Design review of a minibinder against a Halarcobacter nucleotide pyrophosphohydrolase

The starting design is a helical minibinder of 67 residues with no confident pose on its target, a nucleotide pyrophosphohydrolase from Halarcobacter (possibly one domain of it). All structures and binding effects described here are computed predictions, not measurements.

Target sequence: MEDFYKLLELAKQKSKIDENGTWKGGSNIYLNELKSEVDEVLEEYEKNRNCFLEDELGDILWDYLNILIAVNKEKDIDIKSVFSRALKKYTQRVEAIKKGQTWAFIKEKQKKSLYEEWRNSLK

Starting binder: SPAVPYYRRLRAIAARMLAALERAGRGDDKSLRRLGYALKRMAKTDDAVELRNQVDYPFYLIRRILQ

Backbone model:
Amino acid sequence: MEDFYKLLELAKQKSKIDENGTWKGGSNIYLNELKSEVDEVLEEYEKNRNCFLEDELGDILWDYLNILIAVNKEKDIDIKSVFSRALKKYTQRVEAIKKGQTWAFIKEKQKKSLYEEWRNSLK
Amino acid sequence: SPAVPYYRRLRAIAARMLAALERAGRGDDKSLRRLGYALKRMAKTDDAVELRNQVDYPFYLIRRILQ
């Protein structure tokens, strides 16, 4: 987990450099980089070269972090909230299936709760 | 959507630029391959929103290759 937060801070530093340079990337650029990186992982997966596969999987993480930073600047979202929402959502789903509920059932319940959160934010 | 023919024209421009880069021996193999993939993805959709979200990336790659 230490390396994850170090990478996030490094991506923030690079983002500031890019803003001061000639080539500024937005969220759509990094989303397309991620699509390209998925293709590269698929290609590397078939080559049985573990260090290269790890390299490409790391690039997925890098692209994701750049997406977070770009969207944070473009929209009023909180990067910490992205992580905490994902942890809460999947903790609840995993605990529910341990108790015999289906993934689909808890997913639909959470979808309704998220919609209500949005509705309440409009008040 | 009336925007789709516009995005198709931009894709065609980027495809001609890719061909020119290949003929000139400009750009590393990874960058040229990513450009090819991006253009291939644009060709698979007629959805205006998807095309709008994709169209800037080929030109970003071309600028990076030429830098």
């Amino acid at each position: 987990m230490e390396d994850f937060y170090k990478l996030l801070e490094l991506a923030k530093q690079k983002s500031k450099i890019d803003e001061n340079g000639t080539w500024k990337g937005g969220s759509n650029i990094y989303l397309n980089e991620l699509k390209s990186e998925v293709d590269e992982v698929l290609e590397e997966y078939e080559k049985n070269r573990n260090c290269f596969l790890e390299d490409e999987l790391g690039d997925i993480l890098w692209d994701y972090l750049n997406i977070l930073i770009a969207v944070n600047k473009e929209k009023d979202i909180d990067i910490k909230s992205v992580f905490s929402r994902a942890l809460k959502k999947y903790t609840q789903r995993v605990e529910a299936i341990k108790k015999g509920q289906t993934w689909a059932f808890i997913k639909e319940k959470q979808k309704k709760s998220l919609y209500e959160e949005w509705r309440n934010s409009l008040k | 959507s009336p925007a789709v023919p516009y995005y198709r024209r931009l894709r065609a421009i980027a495809a001609r630029m890719l061909a020119a880069l290949e003929r000139a021996g400009r750009g590393d193999d990874k960058s040229l391959r990513r450009l090819g993939y991006a253009l291939k993805r644009m060709a698979k959709t007629d959805d205006a929103v998807e095309l709008r979200n994709q169209v800037d990336y080929p030109f970003y790659l071309i600028r990076r290759i030429l830098q």

Each variant is compared with the parent sequence, meaning the best design up to that point. Changes are always in the binder.

Variant 1. Q67E puts a negative charge on the binder's terminal loop residue, which has no contacts that can be assigned. Predicted binding is unchanged, and the pose remains uncertain.

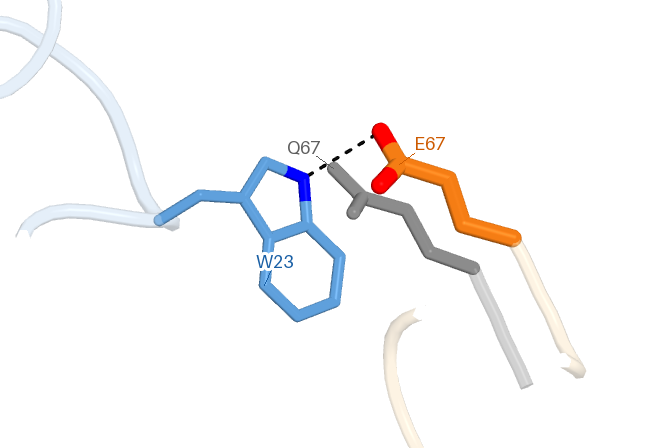
Q67E beside target Trp23, with the old side chain gray, the new one orange and target residues blue. Throughout, dashed lines are the polar contacts of just the one model drawn; some don't hold up in repeat predictions, and the text doesn't count them.

Variant 2. R34F/L61Y/R63H places aromatic rings in helix 2 (position 34) and helix 3 (61 and 63), where the old residues have no known partners. Predicted affinity decreases. With neither design reliably placed, contacts cannot explain why.

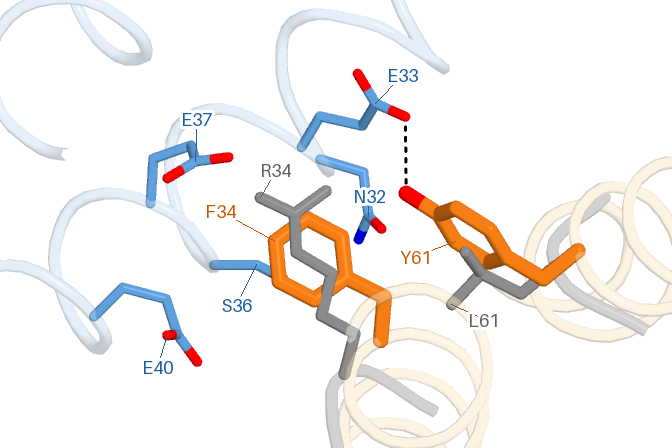
R34F and L61Y with target Asn32, Glu33, Ser36, Glu37 and Glu40.

Variant 3. R63F trades a helix 3 arginine, with no defined contacts, for a hydrophobic ring. The variant ranks about level with the parent sequence and still finds no settled position.

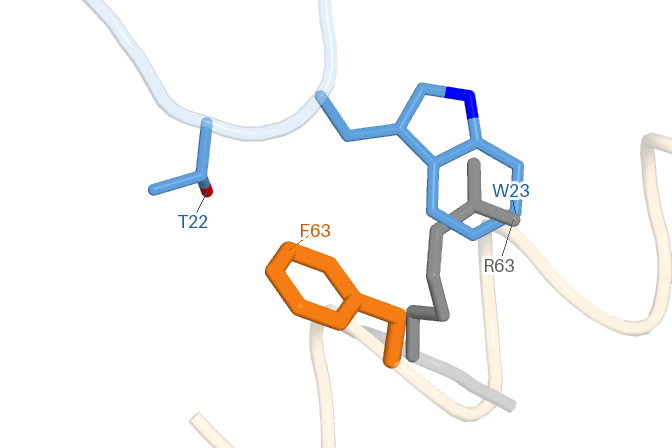
R63F with target Thr22 and Trp23.

Variant 4. Q54I/Y57L replaces polar and aromatic side chains in helix 3, their partners also unknown, with aliphatic ones. Predicted affinity stays much the same, and no dependable binding mode appears.

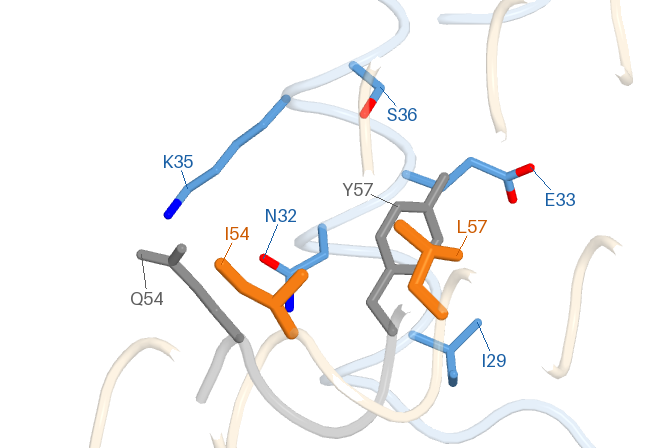
Q54I and Y57L with target Ile29, Asn32, Glu33, Lys35 and Ser36.

Variant 5. K30F/R34K/D56E removes a charge at 30 in helix 2 and makes conservative swaps at 34 and, in helix 3, at 56. None of the old residues has an assignable contact. There is no appreciable predicted gain or loss, and the pose stays unresolved.

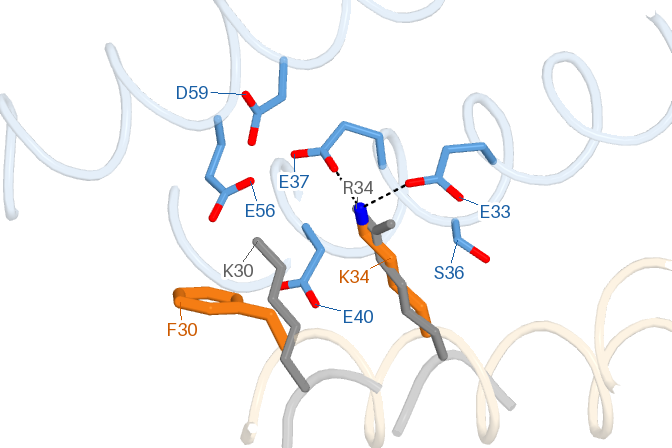
K30F and R34K with target Glu33, Ser36, Glu37, Glu40, Glu56 and Asp59.

Variant 6. R34M replaces the helix 2 arginine, still without known partners, with an uncharged, flexible side chain. The result is a large predicted gain, and this becomes the parent sequence. The binder now has a defined pose, in which Met34 packs against target Glu33 and Ser36 and its backbone hydrogen-bonds to Ser36. Despite the acidic surroundings, this spot seems to suit a slim, neutral chain that can lie close to the target helix. Neither lysine nor phenylalanine produced a pose, though both came with other changes.

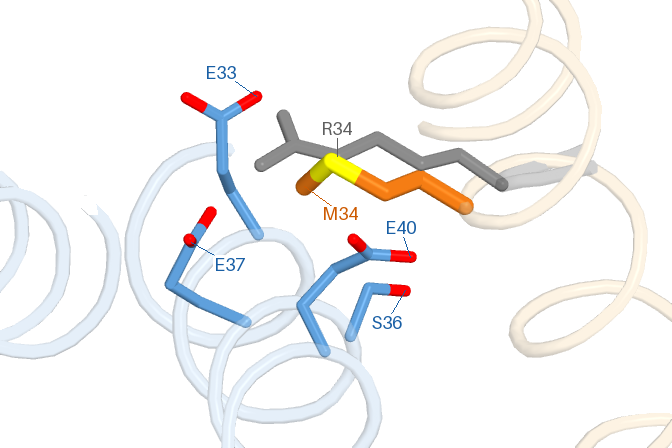
R34M with target Glu33, Ser36, Glu37 and Glu40.

Variant 7. K30R/A38L/R64S alters helices 2 and 3. Binder Lys30 forms salt bridges with target Glu37, Glu56 and Asp59 and lies against Glu40 and Glu56. Binder Ala38 grazes target Ser36, and binder Arg64 pairs with target Glu33. Predicted affinity is far lower, and the pose is lost. Arginine may fit the acidic cluster less well than lysine, leucine may crowd Ser36, or the missing charge at 64 may matter; the variant cannot separate these.

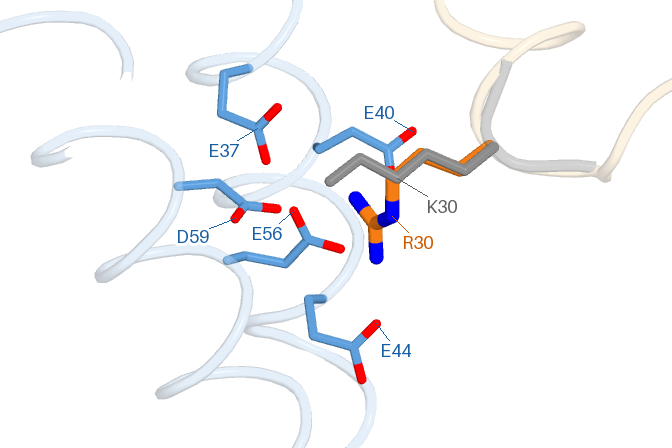
K30R, laid onto the parent's pose, with target Glu37, Glu40, Glu44, Glu56 and Asp59.

Variant 8. N53V changes a helix 3 residue whose backbone hydrogen-bonds to target Asn32. Predicted binding is reduced. Val53 keeps that bond, so the contacts do not account for the loss. One possibility is that a side chain branched so near the backbone sits poorly in this stretch of helix.

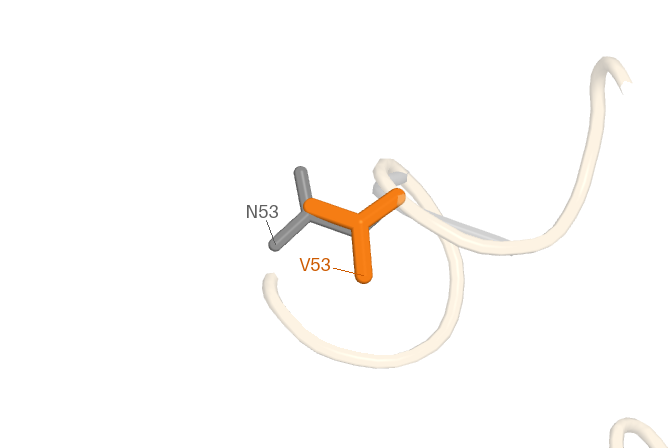
N53V, with no target residue close enough to be drawn.

Variant 9. Y37N/R64K shortens Tyr37 of helix 2, which rests on target Ser36, Asp39 and Glu40 and hydrogen-bonds to Glu40 and Glu43. It also replaces the arginine paired with target Glu33. The variant ranks lower. Asn37 only brushes target Asp39, and Lys64 has no steady partner. Binder Arg41 gains a salt bridge to Asp39, but binder Arg33 loses its bridge to Glu43, and Met34 loses its Glu33 packing and Ser36 hydrogen bond. Removing the ring probably loosens helix 2, although the change at 64 may contribute.

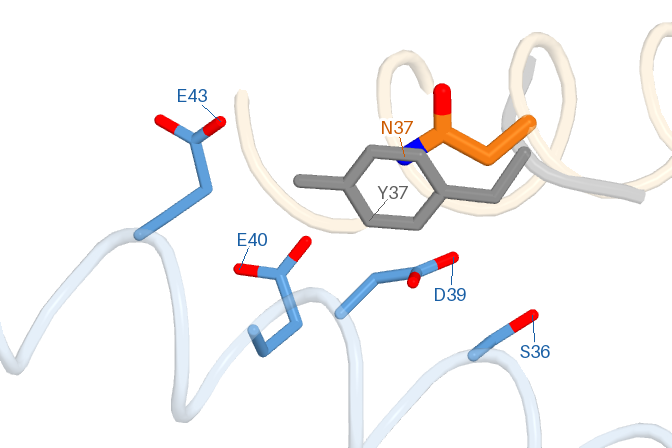
Y37N with target Ser36, Asp39, Glu40 and Glu43.

Variant 10. M34R/Y37R/R64S puts arginines in place of Met34, which lies on target Glu33 and Ser36, and Tyr37, which spans target Ser36 to Glu43. It also removes Arg64's link to target Glu33. A large predicted loss follows. Yet Arg34 forms salt bridges with target Glu33, Glu37 and Glu40, and Arg37 with Glu43, while Ser64 just reaches Trp23. Binder Arg41 gains a bridge to Asp39, and Tyr57 a hydrogen bond to Ser36. Meanwhile, binder Lys30 trades target Glu37 and Asp59 for Glu40, which binder Arg33 gives up. The new ion pairs appear to displace existing ones and may be a poor exchange for close packing, consistent with variant 6.

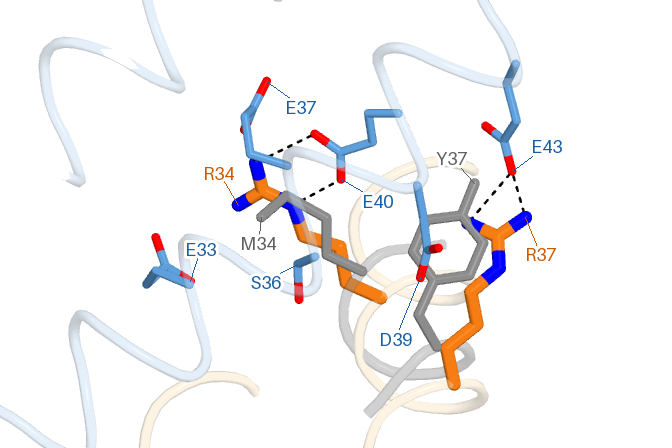
M34R and Y37R with target Glu33, Ser36, Glu37, Asp39, Glu40 and Glu43.

Variant 11. R41Y/Y57Q changes a residue in each contacting helix. Arg41, in helix 2, packs against target Lys35 and hydrogen-bonds to Ser36 and the backbone of Asn32. Tyr57, in helix 3, covers target Ile29, Asn32 and Glu33 and hydrogen-bonds to Glu33. Predicted affinity decreases sharply, and the binder no longer docks reliably. Tyrosine probably cannot reproduce arginine's hydrogen bonding, and glutamine offers less packing surface than a ring; either could be responsible.

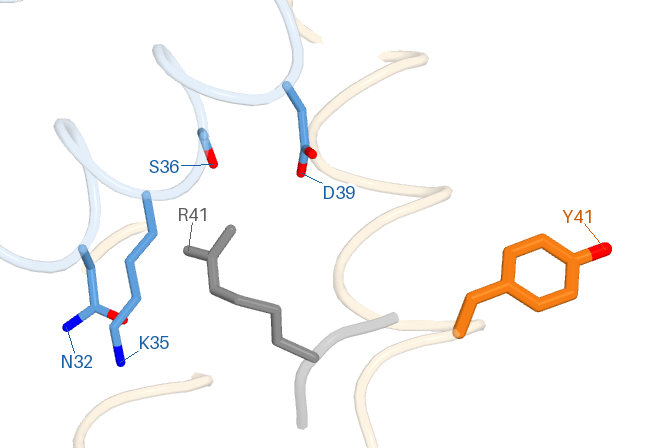
R41Y, laid onto the parent's pose, with target Asn32, Lys35, Ser36 and Asp39.

Variant 12. R41Q/Y60H replaces the arginine bonded to target Asn32 and Ser36, along with a helix 3 tyrosine that leans on target Trp23 and Ile29. This variant ranks far lower and has no trustworthy pose. Glutamine may be too short to stand in for Arg41, though the smaller ring at 60 could share the blame.

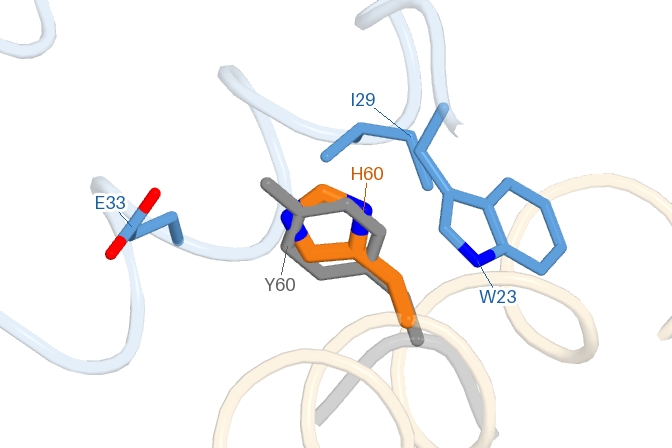
Y60H with target Trp23, Ile29 and Glu33.

Variant 13. R63K keeps the positive charge on a helix 3 residue that rests against target Trp23. Predicted binding is essentially unchanged. Lys63 still lies on Trp23 and adds a hydrogen bond to the backbone of Thr22, while binder Arg33 and Tyr37 lose their polar links to target Glu43. These shifts may offset one another, or each may matter little.

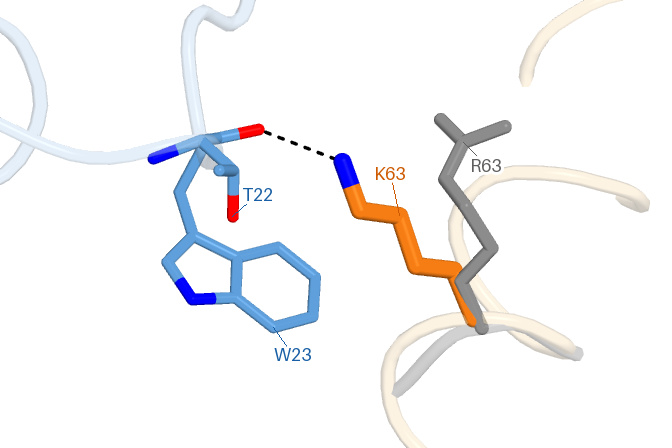
R63K with target Thr22 and Trp23.

Variant 14. K30E/Y37F/Q54R reverses the charge of Lys30, the partner of target Glu37, Glu56 and Asp59. It also removes the Tyr37 hydroxyl that bonds to target Glu40 and Glu43, and enlarges Gln54, which skims target Asn32. Predicted affinity is much lower, with no reliable pose. Repulsion between Glu30 and the acidic cluster is the likeliest cause, but that change is not tested alone.

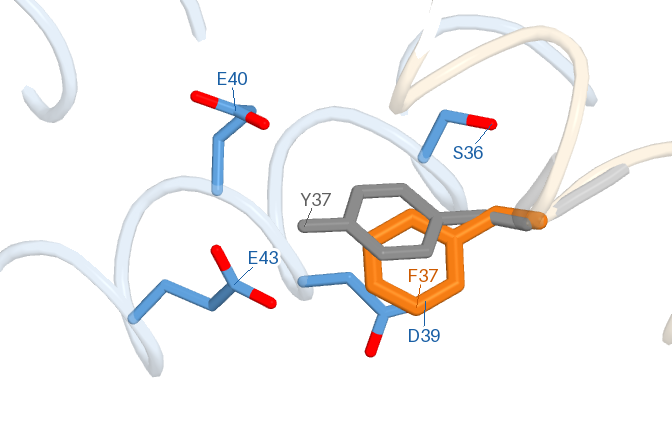
Y37F, laid onto the parent's pose, with target Ser36, Asp39, Glu40 and Glu43.

Variant 15. R41E/Y57F/R63Q makes an acid of the arginine bonded to target Asn32 and Ser36, strips the Tyr57 hydroxyl that bonds to target Glu33, and neutralizes the arginine on target Trp23. The predicted loss is large, and the pose again dissolves. Glutamate cannot donate Arg41's hydrogen bonds and would lie near target Asp39. Every replacement of Arg41 accompanies a lost pose, which suggests it is an anchor, though other changes are always present.

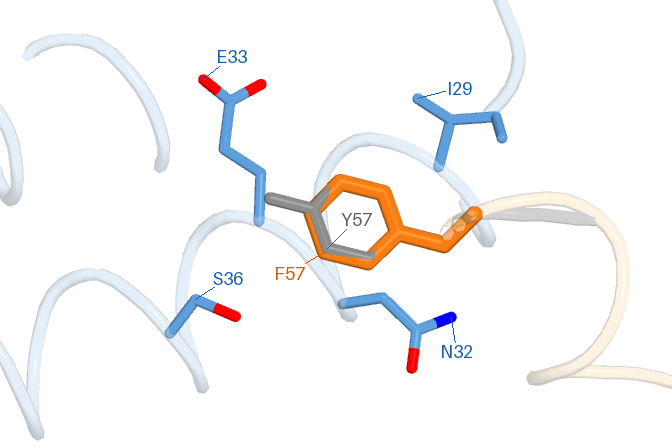
Y57F with target Ile29, Asn32, Glu33 and Ser36.

Variant 16. Y37F/Q67N removes the hydroxyl bonded to target Glu40 and Glu43 and shortens the terminal glutamine, which touches and hydrogen-bonds to target Trp23. Predicted affinity holds about steady. Phe37 packs along target Ser36, Asp39, Glu40 and Glu43, and Asn67 stays against Trp23 without the hydrogen bond. The ring at 37 thus seems to matter more than its hydroxyl, and Y37F alone is unlikely to explain variant 14.

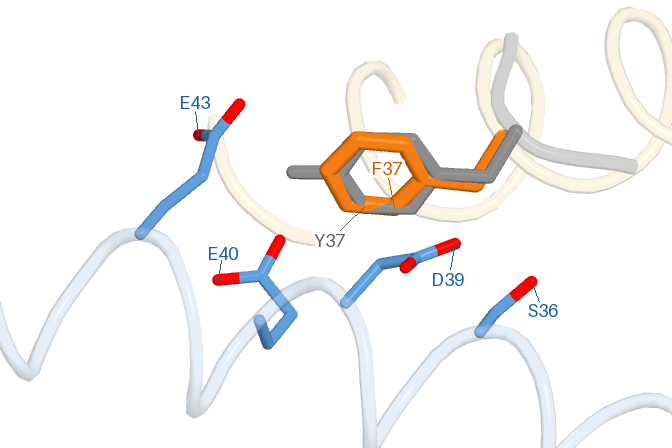
Y37F with target Ser36, Asp39, Glu40 and Glu43.

Variant 17. A20D/L35I changes residues in helices 1 and 2 that have no steady contact with the target. Predicted affinity increases, and both changes join the parent sequence. The new residues stay off the target too. Binder Met34 shifts its packing from target Glu33 to Glu37, and binder Arg33 and Tyr37 lose their polar links to Glu43. The contacts do not explain the gain, which may come indirectly from how the binder's helices settle together.

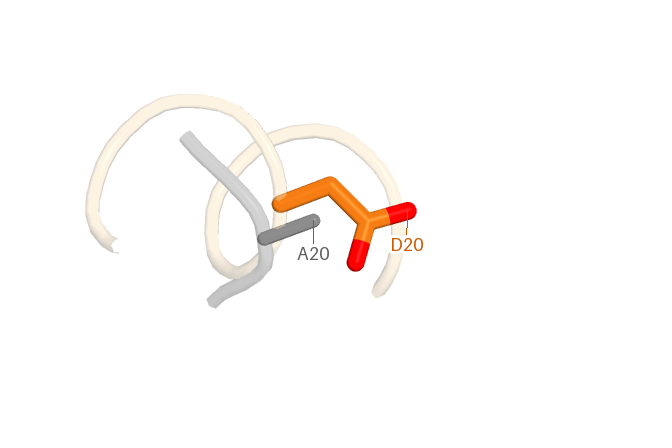
A20D, with no target residue close enough to be drawn.

Variant 18. R11A/Y60Q/R63K removes a helix 1 arginine with no steady target contact. It also replaces Tyr60, which now packs against target Ile29 alone, and Arg63, which lies on target Trp23. Predicted binding is improved, and all three changes are carried forward. Gln60 packs against target Trp23, Lys24 and Ile29 and hydrogen-bonds to the backbone of Lys24, while Lys63 barely reaches Thr22. Binder Leu61 now meets Trp23, and Gln67 stops packing against it. A flexible amide plausibly fits this target loop better than a ring. R63K was neutral alone in an earlier parent, which points toward Y60Q, but R11A cannot be excluded.

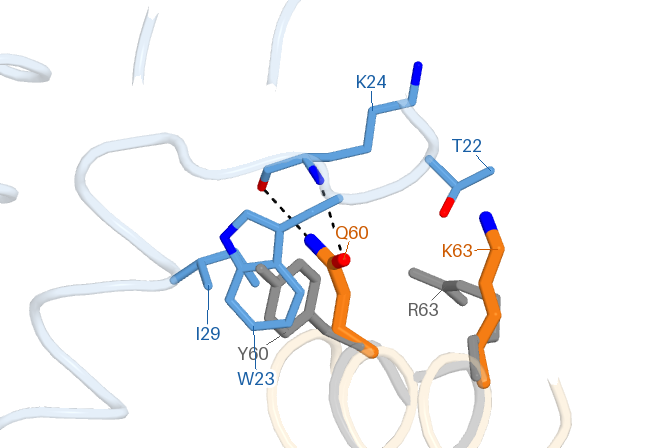
Y60Q and R63K with target Thr22, Trp23, Lys24 and Ile29.

Variant 19. Y37F/R64H changes Tyr37, which lies along target Ser36, Asp39, Glu40 and Glu43 with a hydrogen bond to Glu40, and Arg64, which now packs against target Trp23. The variant ranks lower. Phe37 keeps the packing without the hydrogen bond, whereas His64 hardly reaches Trp23. Since Y37F was tolerated in variant 16, the shorter side chain at 64 is the likelier cause, although the parent differs.

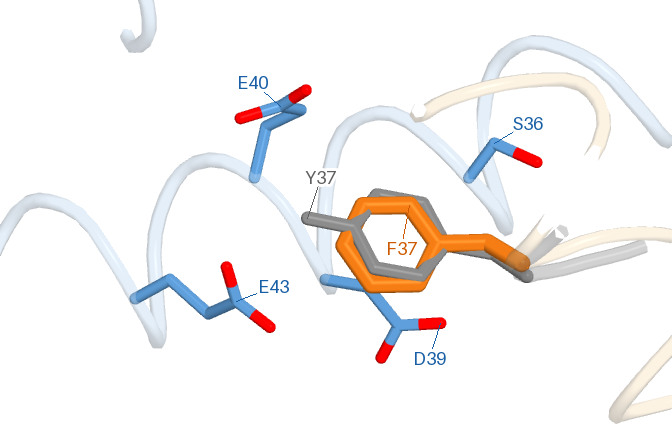
Y37F with target Ser36, Asp39, Glu40 and Glu43.

The best design overall is variant 18, which carries R11A/A20D/R34M/L35I/Y60Q/R63K. It ranks far higher than the starting design and has a confidently predicted interface.

Final binder: SPAVPYYRRLAAIAARMLADLERAGRGDDKSLRMIGYALKRMAKTDDAVELRNQVDYPFQLIKRILQ

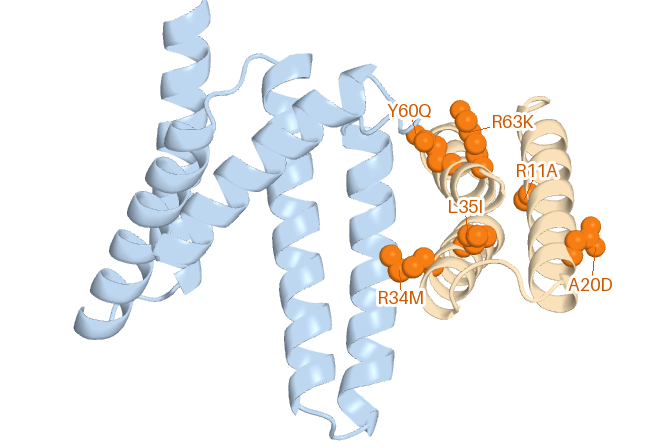
The final complex, with the target pale blue, the binder pale orange and side chains that differ from the start as orange spheres.

The predictions favor a binder that covers the target's acidic helical face and the neighboring Thr22 to Lys24 loop. On binder helix 2, the clearest preference is for a neutral, flexible methionine at 34, against target Ser36 and Glu37. An aromatic ring at 37 lies along target Ser36 to Glu43, and its hydroxyl appears optional. Positive charge seems best placed at binder Lys30, facing target Glu37, Glu56 and Asp59; at Arg41, bonding to target Asn32 and Ser36; and at the untested Arg33, paired with target Glu40.

On helix 3, the predictions favor asparagine over valine at 53, whose backbone bonds to target Asn28 and Asn32, and retain Tyr57 over target Ile29, Asn32 and Glu33. Binder Gln60 reaches the backbone of target Lys24 and joins Leu61 and Arg64 around target Trp23. Binder position 63 tolerates lysine or arginine, and Gln67, which ends up bonded to target Thr22, also seems forgiving.

The predictions argue against arginine at 34 and, less firmly because the changes come in groups, against acids at 30 or 41, losing the ring at 37, and replacing Arg41 or Arg64. Although this surface is acidic, extra salt bridges do not by themselves raise predicted affinity; the favored designs combine well-placed charges with close, neutral packing.